A surface of exposed greasy side chains mixed with charged and polar groups poses a chemical problem: a binder must cover the hydrocarbon without stranding those groups away from water. The FAD assembly factor SdhE from Kangiella presents such a surface, formed largely by helices, and the binder here is a 93-residue minibinder. All structures are computed, and every verdict on binding is a prediction drawn from their interfaces, with nothing measured.

Target sequence: MTDEQLKKLHWASRRGMLELDVVLIPYLEEEACQFDDAKSAEYATFLEQDDPDLYAWIMGYETPKPEFEGFVIAIKEFINKKIK

Starting binder sequence: EEEIREFIREVRRAIREVREGRVTAFSINEDGEVEPADFEDDDEAIEEATYIILYFFVLLNNVDDDDLRRELREVFDELVRLLRRYRERRASQ

Predicted starting complex, target first:
Amino acid sequence: MTDEQLKKLHWASRRGMLELDVVLIPYLEEEACQFDDAKSAEYATFLEQDDPDLYAWIMGYETPKPEFEGFVIAIKEFINKKIK
Amino acid sequence: EEEIREFIREVRRAIREVREGRVTAFSINEDGEVEPADFEDDDEAIEEATYIILYFFVLLNNVDDDDLRRELREVFDELVRLLRRYRERRASQ
């Protein structure tokens, strides 16, 4: 992805909810920044979802929309790696 | 699961002590124990807050007991509110 695309994703990852910021920002910096153009566009759409939905999916309170399930699973795995 | 209940009790105690002004903050040590802390550096405090939040995410995703999940969620919500207030106070001062 371009530097401009990455910059946009970085801004989208900053939610103002501490719970989301501490997950989404490092995930972008360490893993999502490596996505190709197509996957970056899909991830941008994921980041456009409302904070309550993202929170509920990552916390495991609700099942994510099918198109975003892969991102939610990957983020949960990323969290597990960070604290181990 | 008894280890998780002990952790919840320790975090609740730590939150109460911060609210009542007996300590400024707390951290989780190498053994998973909650300890009083007083961070001189905002970066250090933010790093510890980040670790604690991620620790709770893992616990919430690995606990099957409905009552225990509810307790973890309640403590987590209180912790996030406390940490957000702490971050806002440091940023404004």

The starting binder lays helix 2 across target V22, V23, M59, I79 and I83, while helix 3 meets target E19, Y55 and Y61. Residues belong to the binder unless marked as the target's. Each variant is built on the baseline, meaning the best design so far, and is compared with it.

Against the starting baseline, L54→V with R69→P likely loses on binding. L54 in helix 2 rests on target I79 and I83, and R69 in helix 3 grazes target M59, G60 and Y61. The variant yields no reliable bound model. Valine has less reach and proline disrupts helices, so either could be responsible.

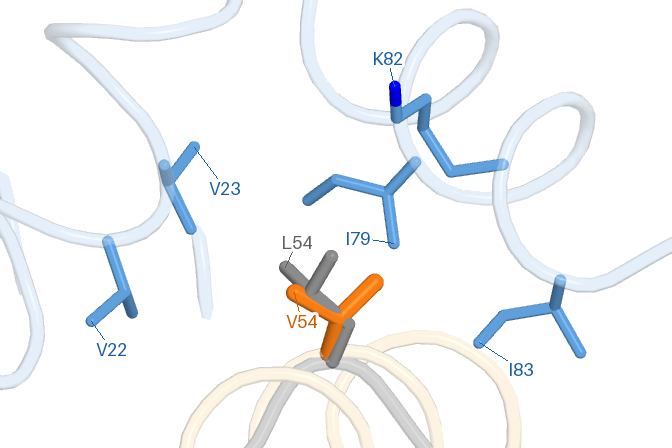
L54→V beside target V22, I79 and I83, with the old side chain gray, the new one orange and target residues blue. Dashes in these pictures mark polar contacts in a single prediction; some don't hold up in repeat predictions, and the text doesn't count them.

For L60→F with F76→Y, predicted binding is weaker than the baseline's. L60 in helix 2 lies against target M59, and F76 in helix 3 covers target E19, Y55 and M59. Again the binder cannot be placed with confidence. Both mutations add bulk near the same methionine, which suggests crowding, but neither can be singled out.

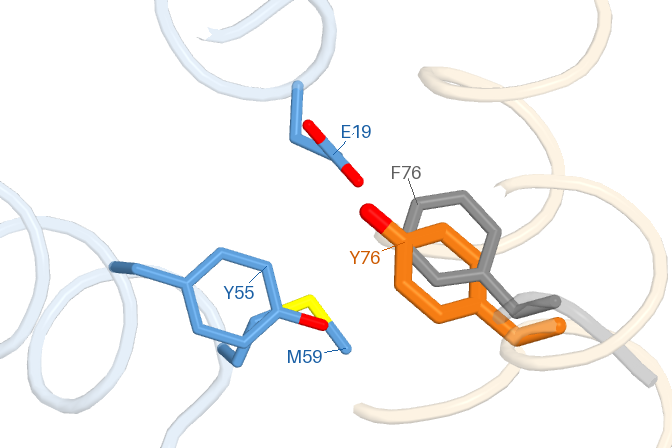
F76→Y with target E19, Y55 and M59.

Relative to the baseline, L54→Y gives a better predicted binder and is carried forward. Tyrosine keeps leucine's contacts with target I79 and I83, extends to target V22, V23 and K82, and hydrogen-bonds to the backbone of target V22. The position appears to suit a long ring that covers nonpolar surface and ends in a polar group.

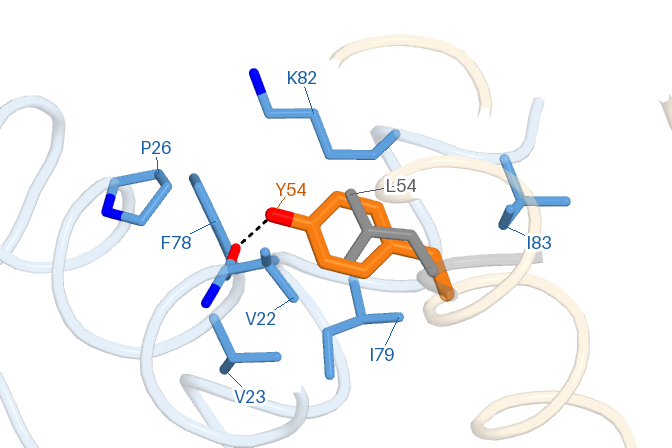
L54→Y among target V22, V23, I79, K82 and I83.

F57→M with R73→Q merits a look because it greatly improves predicted binding, and the pair joins the baseline. In helix 2, F57 contacts target E19, V23, I58, M59 and I79, whereas methionine keeps only target V23, M59 and I79. In helix 3, glutamine retains arginine's packing on target Y61 and adds hydrogen bonds to target Y55 and Y61. Elsewhere, Y51 gains a hydrogen bond to the backbone of target I83, while I53 leaves target L18 and V22 and Y54 leaves target V23. A flexible nonpolar chain and a well-placed amide may both help, although this variant cannot divide the credit.

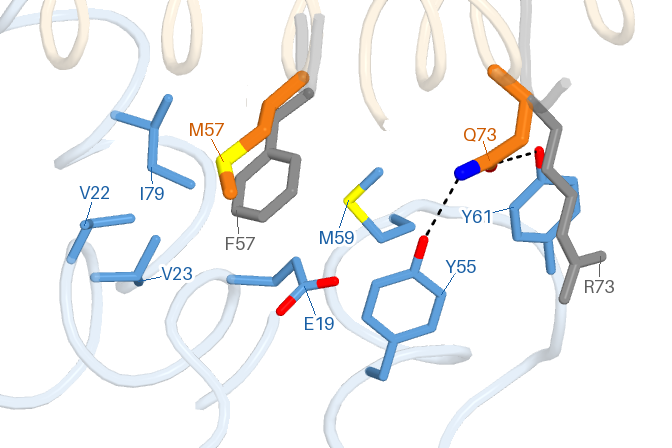
F57→M and R73→Q with target V23, Y55, M59, Y61 and I79.

In the Y51→E, Q73→L variant, the modelled interaction is weakened. Y51 in helix 2 both packs and hydrogen-bonds at target I83, but glutamate only brushes target K82 and I83. Leucine cannot make the hydrogen bonds of Q73 and scarcely reaches target Y55 and Y61. L60 picks up target M59, yet contacts thin at both mutated sites, and either loss could matter.

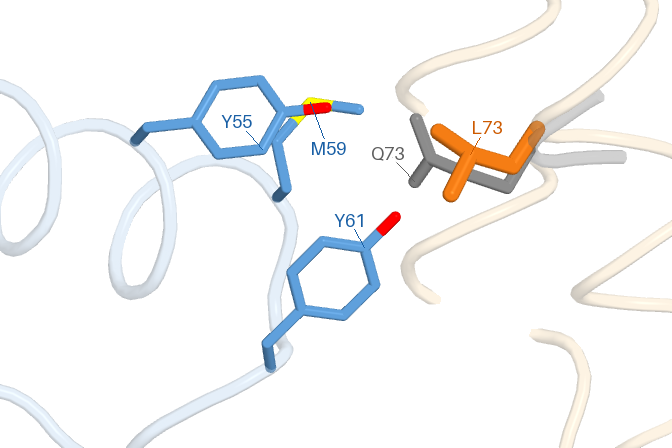
Q73→L near target Y55, M59 and Y61.

Against the baseline, Y55→K is expected to lose on binding. The binder's Y55, in helix 2, leans on target I83, which lysine hardly touches. New contacts from I53, Y54 and M57 to target V22, V23 and E19, respectively, do not compensate. A broad ring is probably a better cover for isoleucine than a slender charged chain.

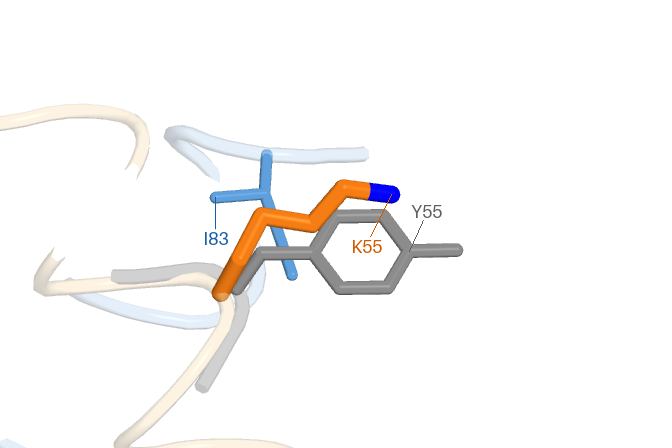
Binder Y55→K beside target I83.

With F7→L, computed binding is stronger than the baseline's, and the mutation is kept. Neither residue at this helix 1 position makes a steady contact with the target, so the contacts do not explain the gain. An effect on the binder's own packing is possible.

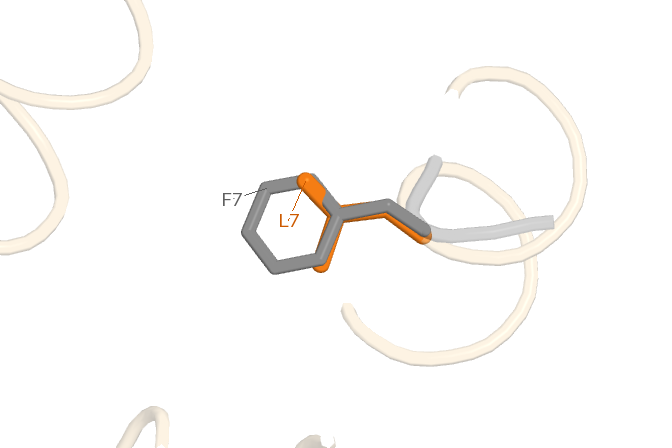
F7→L, with no target residue close enough to be drawn.

Relative to the baseline, the combination Y54→L, R69→K, L83→I and R87→E makes a much poorer predicted binder. Leucine at 54 contacts target V22, I79 and I83 but gives up target K82 and the backbone hydrogen bond. In helix 3, lysine at 69 still meets target Y61 and isoleucine at 83 still meets target L18, whereas glutamate at 87 nearly loses arginine's contact with target L18. Around them, I53 and L60 gain packing while M57, N61 and F76 lose some. The earlier result at 54 makes removal of tyrosine a likely contributor, though it need not account for the whole drop.

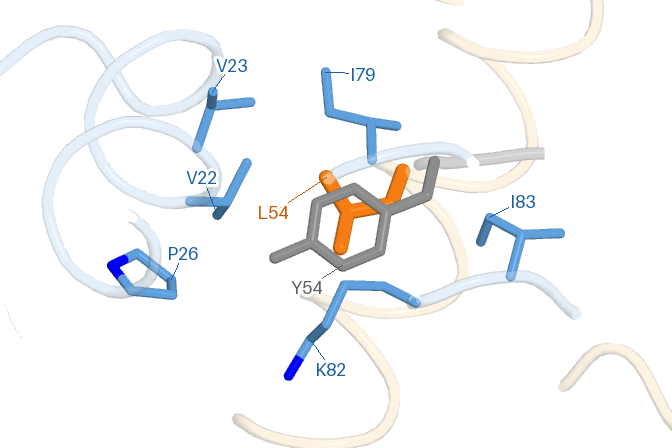
Y54→L among target V22, I79, K82 and I83.

The set V58→A, N61→H, F76→V and R87→Q is of interest because it impairs predicted binding. In helix 2, alanine largely gives up the packing of V58 on target N80 and I83. Histidine keeps the hydrogen bond from N61 to the backbone of target I58 and adds packing on target M59, but no longer hydrogen-bonds to target K76. Valine at 76 leaves target E19 and M59, and glutamine at 87 only skims target L18. Shortening several packing side chains plausibly leaves gaps, but their effects are not separated here.

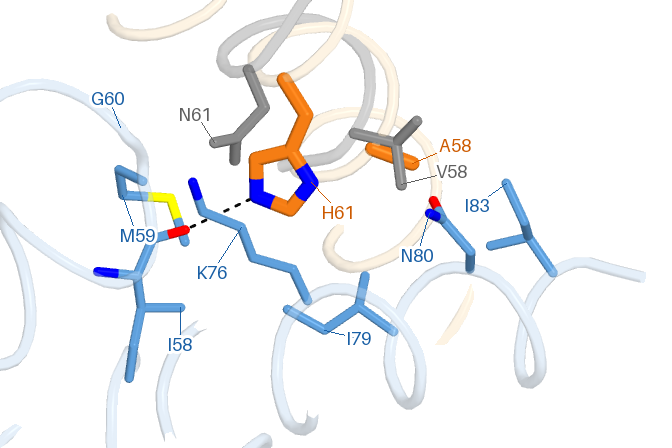
N61→H and V58→A with target I58, M59, K76, N80 and I83.

In the T50→I variant, the modelled interaction is essentially preserved, and the baseline keeps threonine. Isoleucine turns a glancing contact between helix 2 and target V22 into proper packing. The extra nonpolar contact seems to count for little at this position.

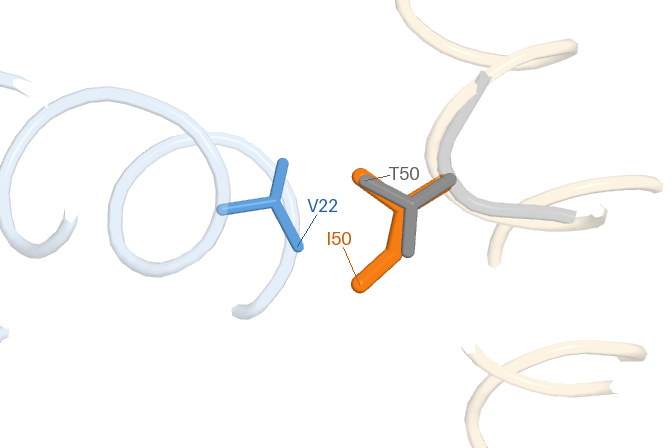
T50→I beside target V22.

Against the baseline, M57→F likely loses on binding. Phenylalanine retains target V23, M59 and I79 and adds target I58, while L60 gains target M59, so lost contacts do not explain the result. Methionine may settle among these side chains more easily than a rigid ring. This reversal isolates position 57 and supports a role for methionine in the earlier paired gain.

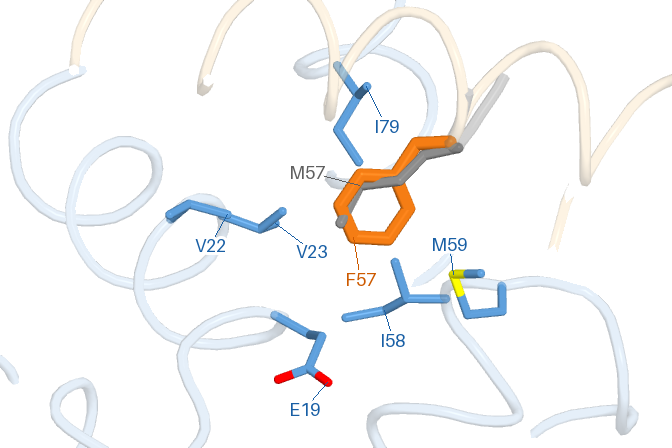
M57→F among target V23, I58, M59 and I79.

For L60→M, predicted binding is about equivalent to the baseline's, and leucine stays. Methionine packs against target M59 and Y61, which leucine only grazes. Closer contact with this part of the target is apparently not enough by itself.

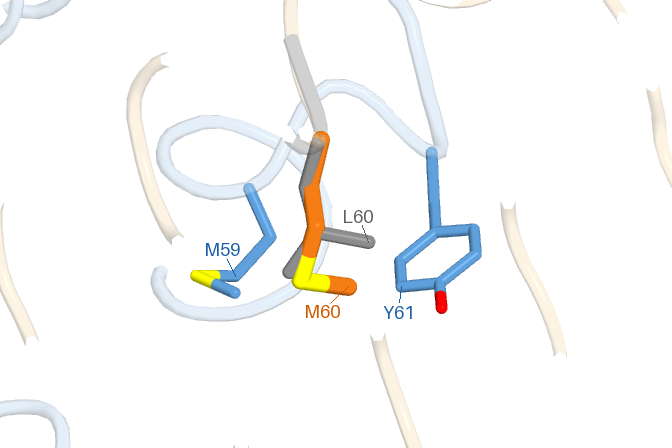
L60→M with target M59 and Y61.

Relative to the baseline, F76→S yields a poorer predicted binder. The ring spans target E19 and M59, whereas serine holds no steady contact, and new packing of N61 on target M59 does not make up for it. A small polar residue probably leaves this patch uncovered, in keeping with the variant containing valine at 76.

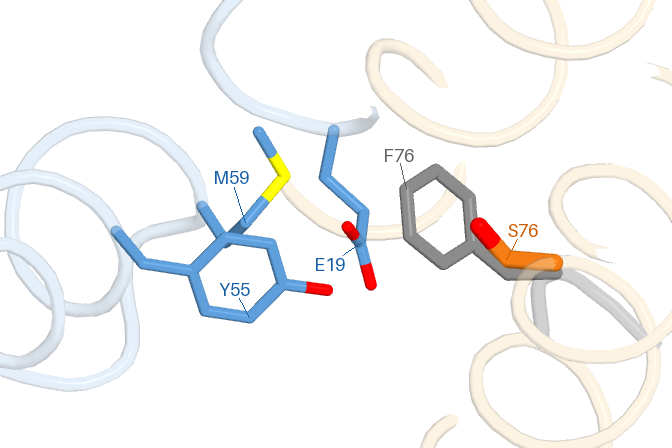
F76→S near target E19, Y55 and M59.

V80→F deserves attention because it sharply impairs predicted binding. V80 in helix 3 sits against target L18 and E19, and phenylalanine keeps both while reaching target V22. L60 gains target M59, and D77 moves away from the like charge of target E19. However, Q73 stops packing on target Y61 and F76 leaves target E19. The pattern suggests that the ring is too large and pushes helix 3 out of position.

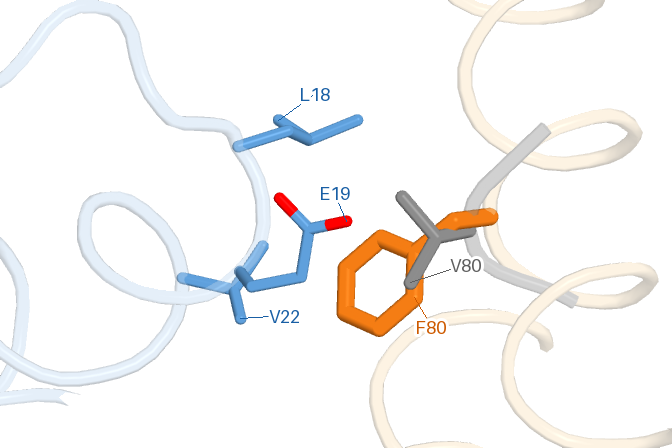
V80→F against target L18, E19 and V22.

In the D67→G, R87→Q variant, the computed interaction is about unchanged, and neither mutation is kept. Position 67 in helix 3 has no steady target contact with either residue, while glutamine loosens the contact of R87 with target L18. That contact appears dispensable, which makes R87→Q an unlikely main cause of the earlier loss that included it.

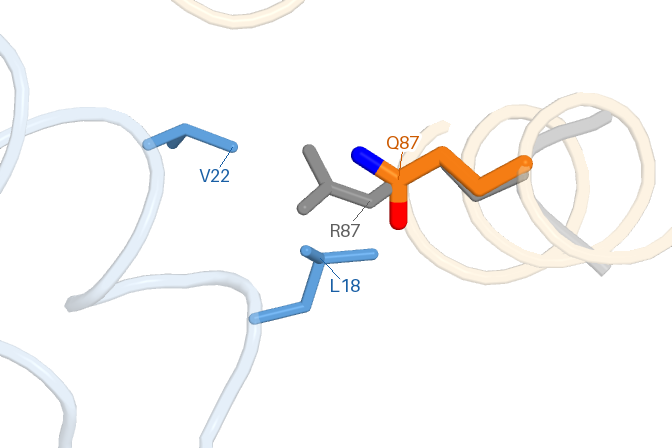
R87→Q near target L18 and V22.

Against the baseline, I4→L, E6→R, F39→Y and L60→I together likely win on binding, and all are carried forward. Positions 4 and 6 in helix 1 and position 39 in a loop make no lasting target contact before or after. Isoleucine at 60 packs on target M59 and Y61, where leucine is marginal. N61 adds a hydrogen bond to the backbone of target M59, and F76 reaches target Y55. Because methionine at 60 makes the same contacts without benefit, the gain may reflect isoleucine's branched shape, the distant mutations, or both.

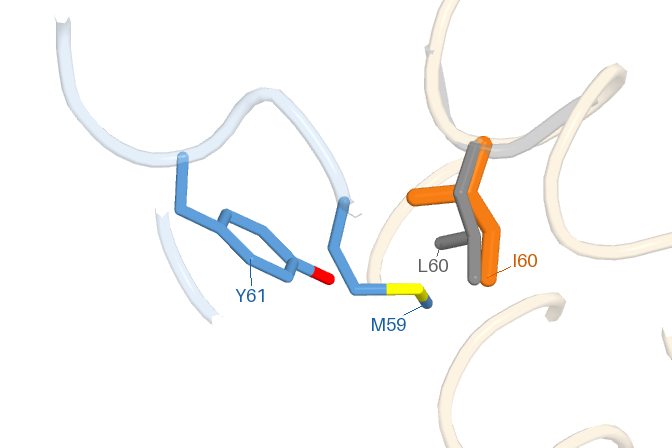
L60→I with target M59 and Y61.

With F76→L and V80→K, predicted binding is far weaker than the baseline's. Leucine leaves target E19 and only brushes target Y55 and M59, all of which phenylalanine covers. Lysine keeps valine's contacts with target L18 and E19 and forms a salt bridge to that glutamate. M57 also reaches target E19, while R87 loses target L18. The new charge pair does not rescue the variant. Shrinking 76 and enlarging 80 are each unfavorable alone, so both plausibly contribute.

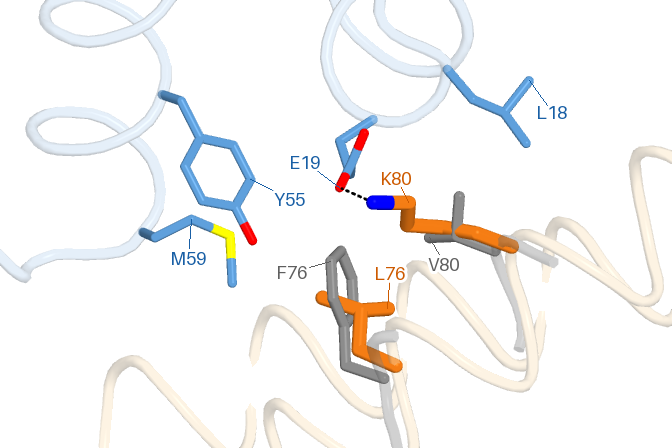
V80→K and F76→L with target L18, E19, Y55 and M59.

Relative to the baseline, N61→M gives a roughly equivalent predicted binder and is not adopted. Asparagine hydrogen-bonds to target K76 and to the backbone of target I58 and M59. Methionine instead packs against those residues and target I79. Nonpolar contact seems able to stand in for the hydrogen bonds here.

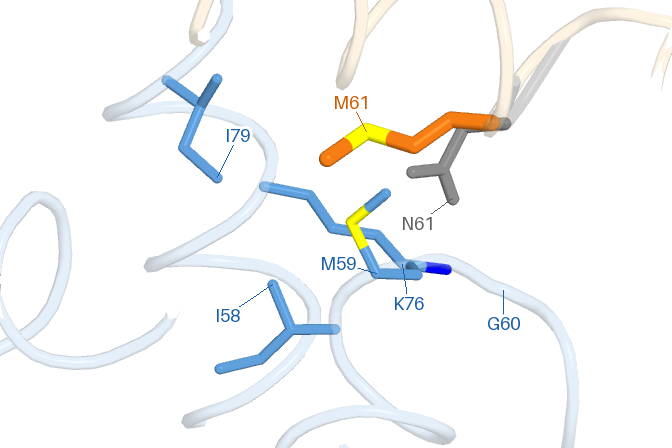
N61→M among target I58, M59, K76 and I79.

Y51→L is worth noting because it scarcely moves predicted binding, and tyrosine is retained. Leucine trades the packing and backbone hydrogen bond at target I83 for contact with target K82. Y54 takes up packing on target I83, while M57 loses target I79. The hydrogen bond from Y51 thus appears replaceable, at least when a nonpolar residue fills the position.

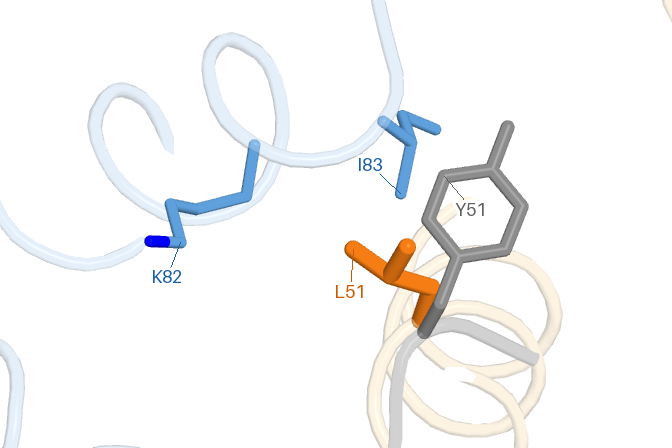
Y51→L beside target K82 and I83.

The best design overall carries I4→L, E6→R, F7→L, F39→Y, L54→Y, F57→M, L60→I and R73→Q. Its modelled interface is confident, and it is predicted to bind far better than the starting design.

Final binder sequence: EEELRRLIREVRRAIREVREGRVTAFSINEDGEVEPADYEDDDEAIEEATYIIYYFMVLINNVDDDDLRRELQEVFDELVRLLRRYRERRASQ

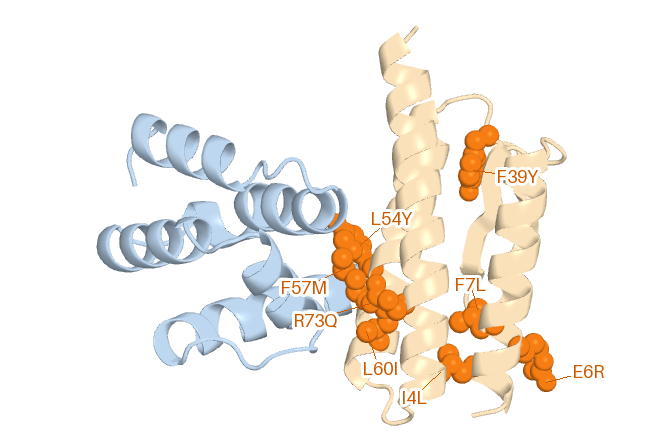
The whole final complex, with the target pale blue, the binder pale orange and the side chains that differ from the start shown as orange spheres.

On helix 2, the predictions favor tyrosine at 54, bridging target V22, I79 and K82 with a hydrogen bond to the target backbone. They also favor flexible methionine at 57, among target V23, M59 and I79, and an aromatic ring at 55 over target I83. On helix 3, they favor phenylalanine at 76, across target E19, Y55 and M59, and compact valine at 80, against target L18 and E19. Glutamine at 73, hydrogen-bonded to target Y55 and Y61, is supported only in combination with other changes, as are valine at 58 and isoleucine at 60. Positions 50, 51, 61 and 87 allow some latitude, and the predicted gain from leucine at 7 has no explanation at the interface. The models argue against phenylalanine at 57, lysine at 55, a smaller residue at 76 and a larger one at 80. For this target, they reward a close fit more consistently than added contacts.